Side-chain changes in a nanobody against a Haliotis fatty acid-binding protein-like target

The starting design is a nanobody of 118 residues: QVQLVEYGGGSVQAGGYLRLSCVASGSNIENYIMGWYRQAPGKERELVASILSSGYTIYADSVKGRFTISRDNAKNTVYLQMNSLKPEDTAVYYCAAESLLFGWLPYWGQGTQVTVSS

Its target is a fatty acid-binding protein-like sequence from Haliotis: MEKFIGKWQTQPKLTENFDAFADKMGVEPARREIYKNMDAVYTFSMDGKTLVGGMETKGFKQDVRFELGVPVSYKSFDGANMTSCITMKDGRFFETNKMEREGTTREWTTERYIEGGFMVGVQTKDGVSMKIKLKKL

All structures and binding effects here are predicted by computation, and none is an experimental result. Numbering runs sequentially along each chain and follows no antibody scheme.

The nanobody sits mainly on its third binding loop, CDR3. Its F102 nestles among target helix residues F18, F21, A22, M25 and Y35, while its E98 forms a salt bridge with target R31. CDR1 adds contacts with target I34, F77 and D78. Each variant is compared with its parent, the best design so far.

The first variant carries W104L in CDR3, where tryptophan lies against target M99, E100 and R101 and its backbone hydrogen-bonds to target R31. Predicted binding is much weaker. No reliable pose emerges, so the cause is unclear, and the change is set aside.

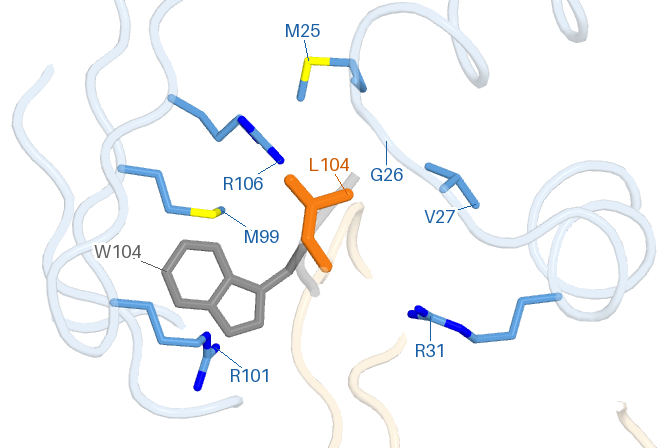
W104L is shown near target R31, M99 and R101, with the old side chain gray, the new one orange and the target residues blue. Only one of the repeated predictions is pictured each time, with dashes for its possible hydrogen bonds; the text goes by what most predictions agree on, which may be fewer bonds.

The next variant combines S50F and L105D. Binder S50 grazes target I34, while L105 touches target T104 and R106 and makes a backbone hydrogen bond to target R101. The pair is predicted to be very harmful. The binder cannot be placed with confidence, and either the added bulk or the new charge could be responsible.

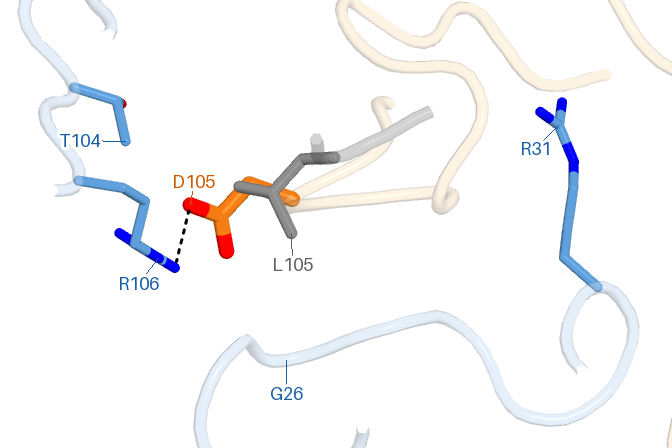
L105D is shown with target R31, T104 and R106.

S53Y and G103Y enlarge two small residues, the serine brushing target K58 and G59 and the glycine target M25, V27 and R106. Predicted binding is about the same, so the parent stays. Y103 reaches target W108, but binder L105 loses target R106, and such gains and losses may cancel.

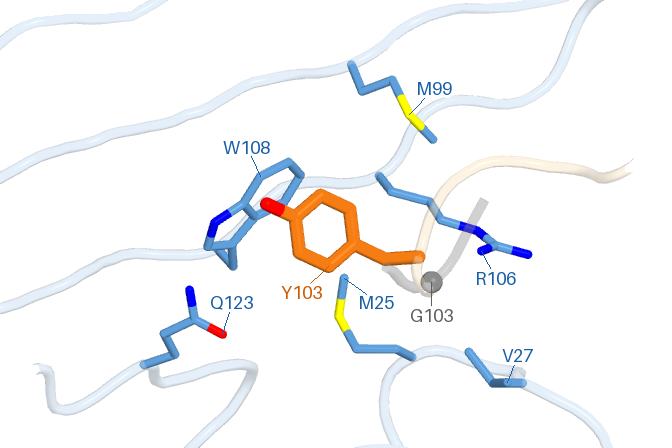
G103Y is shown with target M25, R106 and W108.

Y32H alters a CDR1 tyrosine that rests on target D78 and hydrogen-bonds to its backbone. The variant is a far poorer predicted binder, with no dependable pose. The shorter histidine probably cannot reproduce that bond.

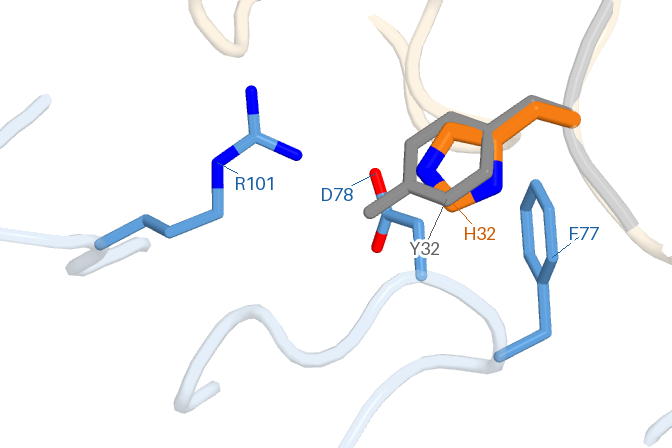
Y32H is laid onto the parent's pose beside target F77 and D78.

L105P replaces the leucine that touches target T104 and R106. Predicted binding is stronger, and this variant becomes the parent. P105 keeps the contact with target T104 and the backbone bond to target R101. Proline restricts the backbone, so it may hold CDR3 in a suitable shape.

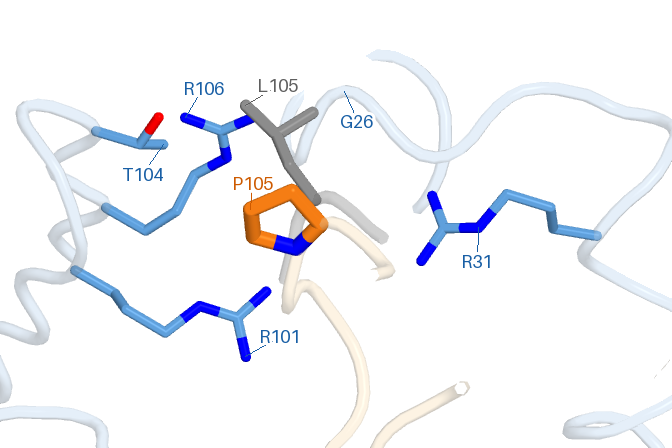
L105P is shown with target R101, T104 and R106.

N31D and L100W alter residues that touch target F77 and F60, respectively. Together they are predicted to destabilize the complex greatly. Without a trustworthy pose, the effect of a charge beside an aromatic ring cannot be separated from that of a much larger side chain.

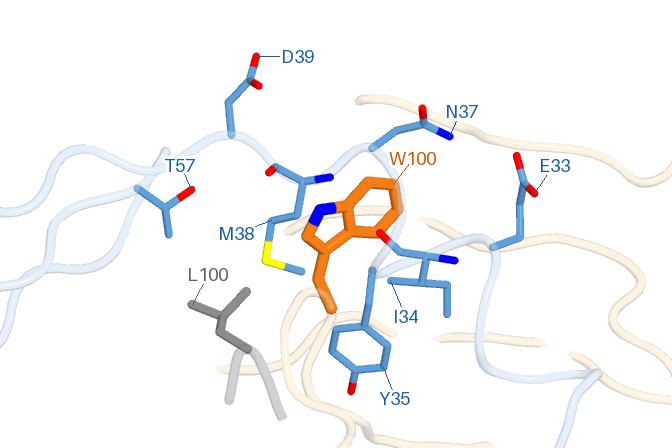
L100W is laid onto the parent's pose near target Y35, M38 and T57.

L52Y changes a CDR2 leucine that has no lasting contact with the target. Predicted binding is weaker. The tyrosine reaches target G59, and target I34 trades its contacts with binder I33 and S50 for one with binder I58. This rearrangement may cost more than it gains.

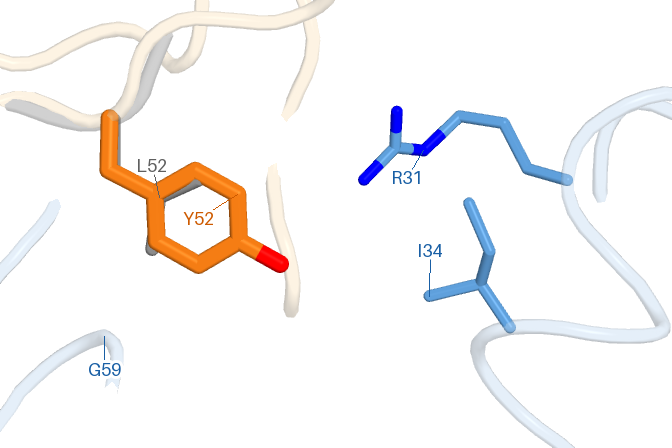
L52Y is shown near target I34 and G59, with the parent laid onto the new pose.

P105W replaces the proline beside target T104, whose backbone bonds to target R101. The change is predicted to be very harmful, and the pose becomes uncertain. Tryptophan removes the backbone restraint and may be too large for this site.

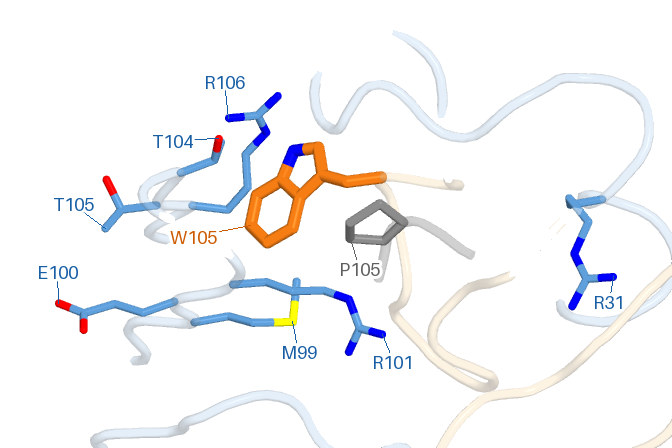
P105W is shown with target R101, T104 and R106.

F102M changes the phenylalanine lodged among the target's helices. It is predicted to be harmless but no improvement, and is not kept. Methionine retains target F18, F21, V27 and Y35 while losing A22 and M25, which suggests that a flexible hydrophobic chain can stand in for the ring.

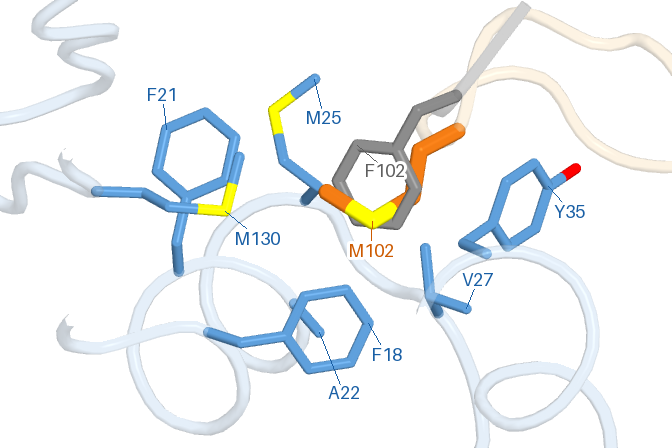
F102M is shown with target F18, F21, V27 and Y35.

P106L replaces the CDR3 proline that leans on target R31. Predicted binding is much weaker, and no clear pose is found. The loop may depend on proline's rigidity or compactness here.

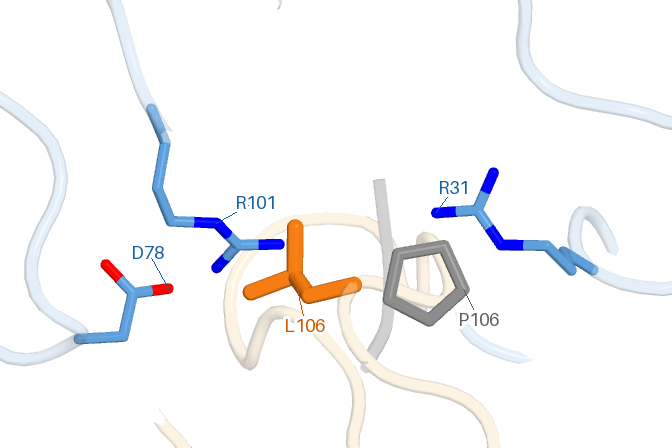
P106L is laid onto the parent's pose near target R31, D78 and R101.

L100F alters the leucine in contact with target F60. The result is a far poorer predicted binder that cannot be reliably positioned. Although the neighborhood is largely hydrophobic, a rigid aromatic ring probably does not fit it.

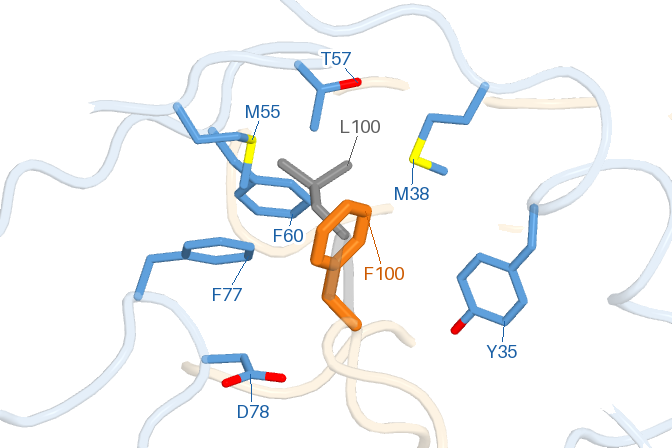
L100F is shown with target M38, F60 and F77.

G103R replaces the glycine that skims target M25, V27, M99 and R106. It is predicted to destabilize the complex severely, leaving no credible pose. Since tyrosine is tolerated here in an earlier variant, a positive charge among hydrophobic residues and near target R106 is a likelier cause than size alone.

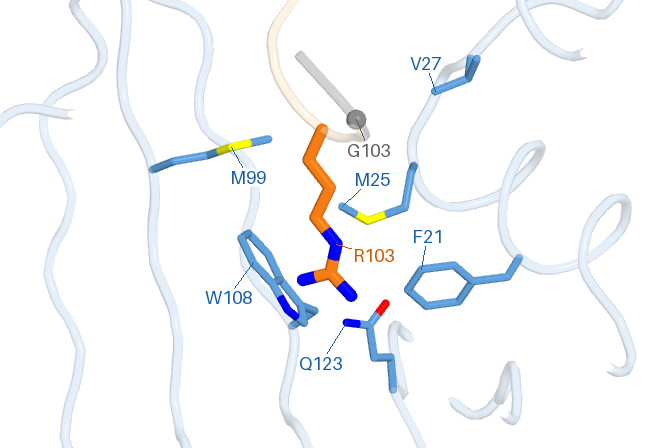
G103R is laid onto the parent's pose near target M25, V27 and M99.

L100I exchanges the leucine against target F60 for its isomer. Predicted binding is essentially unchanged, and the parent keeps leucine. Isoleucine touches target M38, F60 and F77, consistent with a site suited to a medium-sized aliphatic side chain.

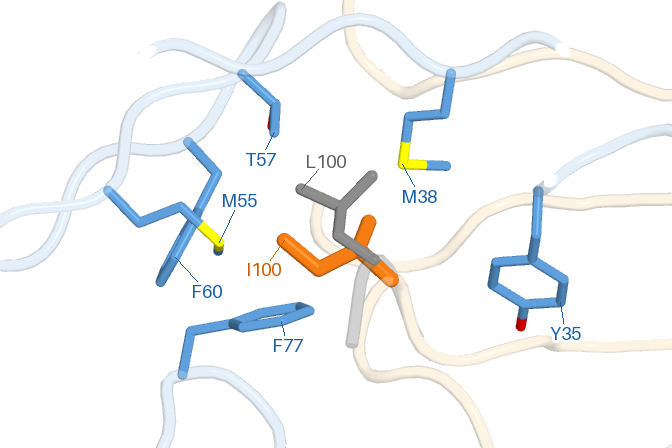
L100I is shown with target M38, F60 and F77.

S54D and P106I change residues that lie against target K58 and R31, respectively. The pair is predicted to be very harmful, and the pose is unresolved. The outcome of P106L makes the lost proline a likely cause, though this variant does not isolate it.

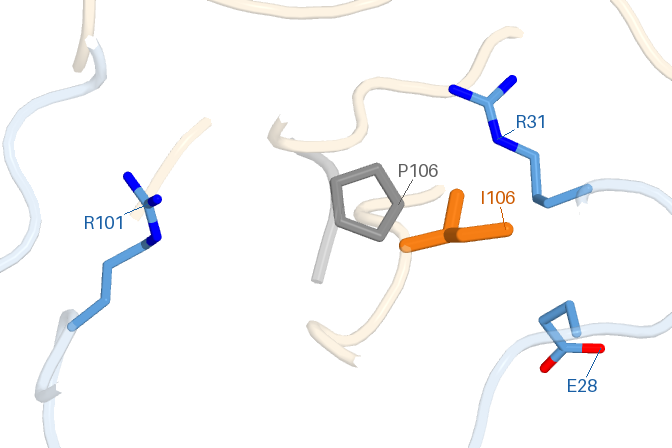
P106I is shown with target E28, R31 and R101.

I33F and S54Y put aromatic rings at positions that touch target I34 and K58, respectively. Predicted binding is far weaker. No convincing pose remains to show whether one ring or both crowd the interface.

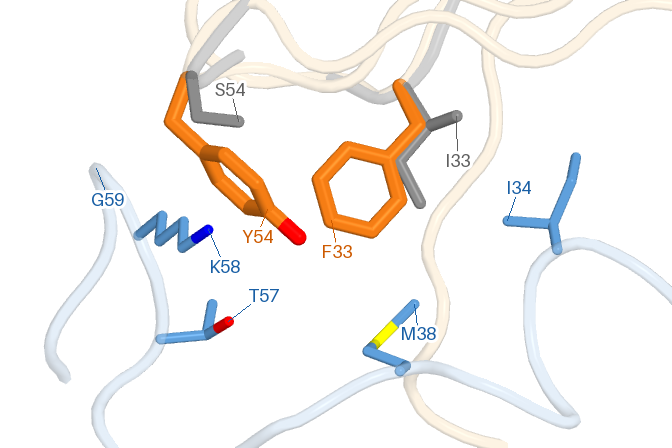
S54Y and I33F are laid onto the parent's pose near target I34, M38 and K58.

Another variant pairs S54D with W104L. The serine touches target K58, and the tryptophan lies against target A80, M99, E100 and R101. Predicted binding is much stronger, and both changes pass into the new parent. D54 stays against target K58, where opposite charges may attract. L104 keeps target M99 and R101 and the backbone bond to target R31, while binder L47 gains target I34.

Neither change can take sole credit. W104L alone is predicted to be very harmful in the starting design, so its effect apparently depends on P105, D54 or both.

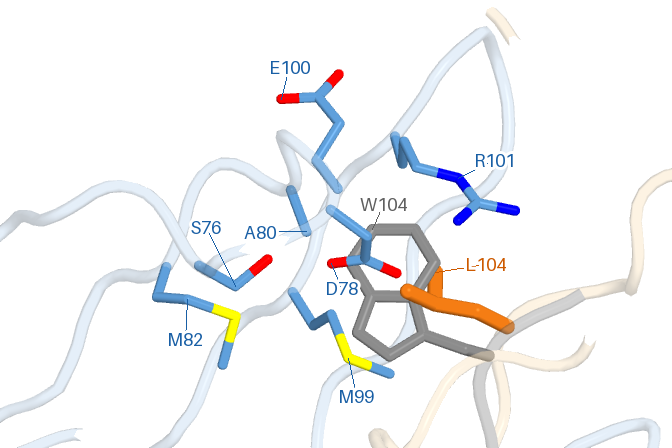
W104L is shown with target A80, M99, E100 and R101.

I33L alters the CDR1 isoleucine resting on target I34. The variant is a poorer predicted binder. Leucine still reaches target I34, but binder E98 no longer does, so the position of the side-chain branch may matter to the surrounding packing.

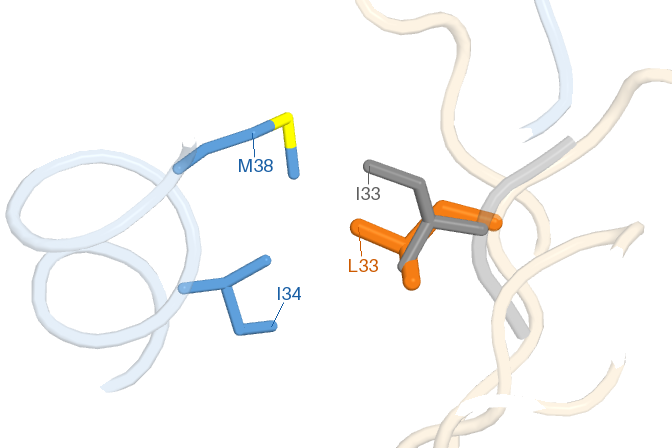
I33L is shown with target I34 and M38.

L52Y is now made in the parent carrying D54 and L104, where the leucine still lacks a steady target contact. The change is predicted to be helpful and is kept. Y52 hydrogen-bonds to the backbone of target I34 and lies against target I34, M38 and K58, although binder S50 and E98 give up some contacts. The intervening changes may position CDR2 so that the ring can reach this site.

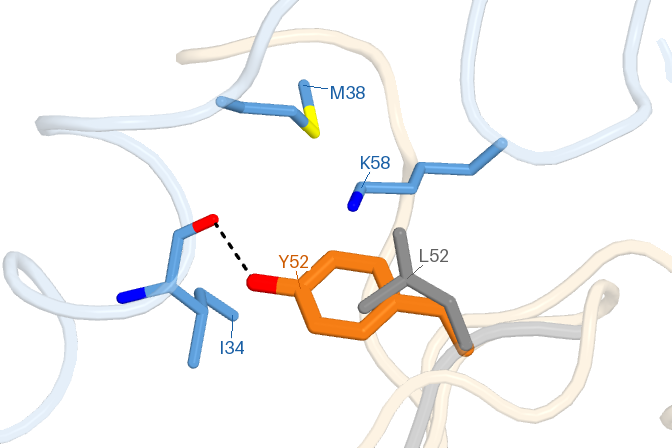
L52Y is shown with target I34, M38 and K58.

The best design overall carries L52Y, S54D, W104L and L105P: QVQLVEYGGGSVQAGGYLRLSCVASGSNIENYIMGWYRQAPGKERELVASIYSDGYTIYADSVKGRFTISRDNAKNTVYLQMNSLKPEDTAVYYCAAESLLFGLPPYWGQGTQVTVSS

It is a far better predicted binder than the starting design, and its interface is modelled with confidence.

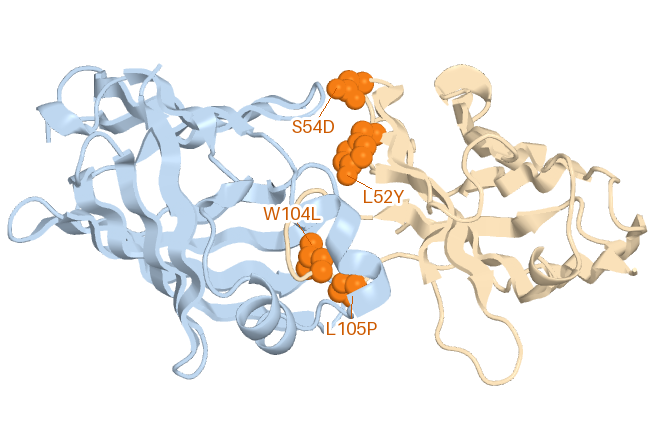
The final complex is shown with the target pale blue, the binder pale orange and the side chains that differ from the start as orange spheres.

Against this target, the predictions favor a hydrophobic CDR3 with a restrained backbone. Binder position 100 suits leucine or isoleucine against target F60 and F77, position 102 suits phenylalanine or methionine among the helices, and positions 105 and 106 suit proline. Around this core, binder E98 pairs with target R31, Y32 rests on target D78, and I33 meets target I34. Binder D54 beside target K58 and L104 beside target M99 are favored together in the presence of P105, and Y52 is favored only once that pair is in place.

The predictions argue against aromatic rings at binder position 100, arginine at 103, tryptophan at 105, histidine at 32, leucine at 33 and loss of the proline at 106. They also favor judging each change in its context, since a side chain that suits one parent may not suit another.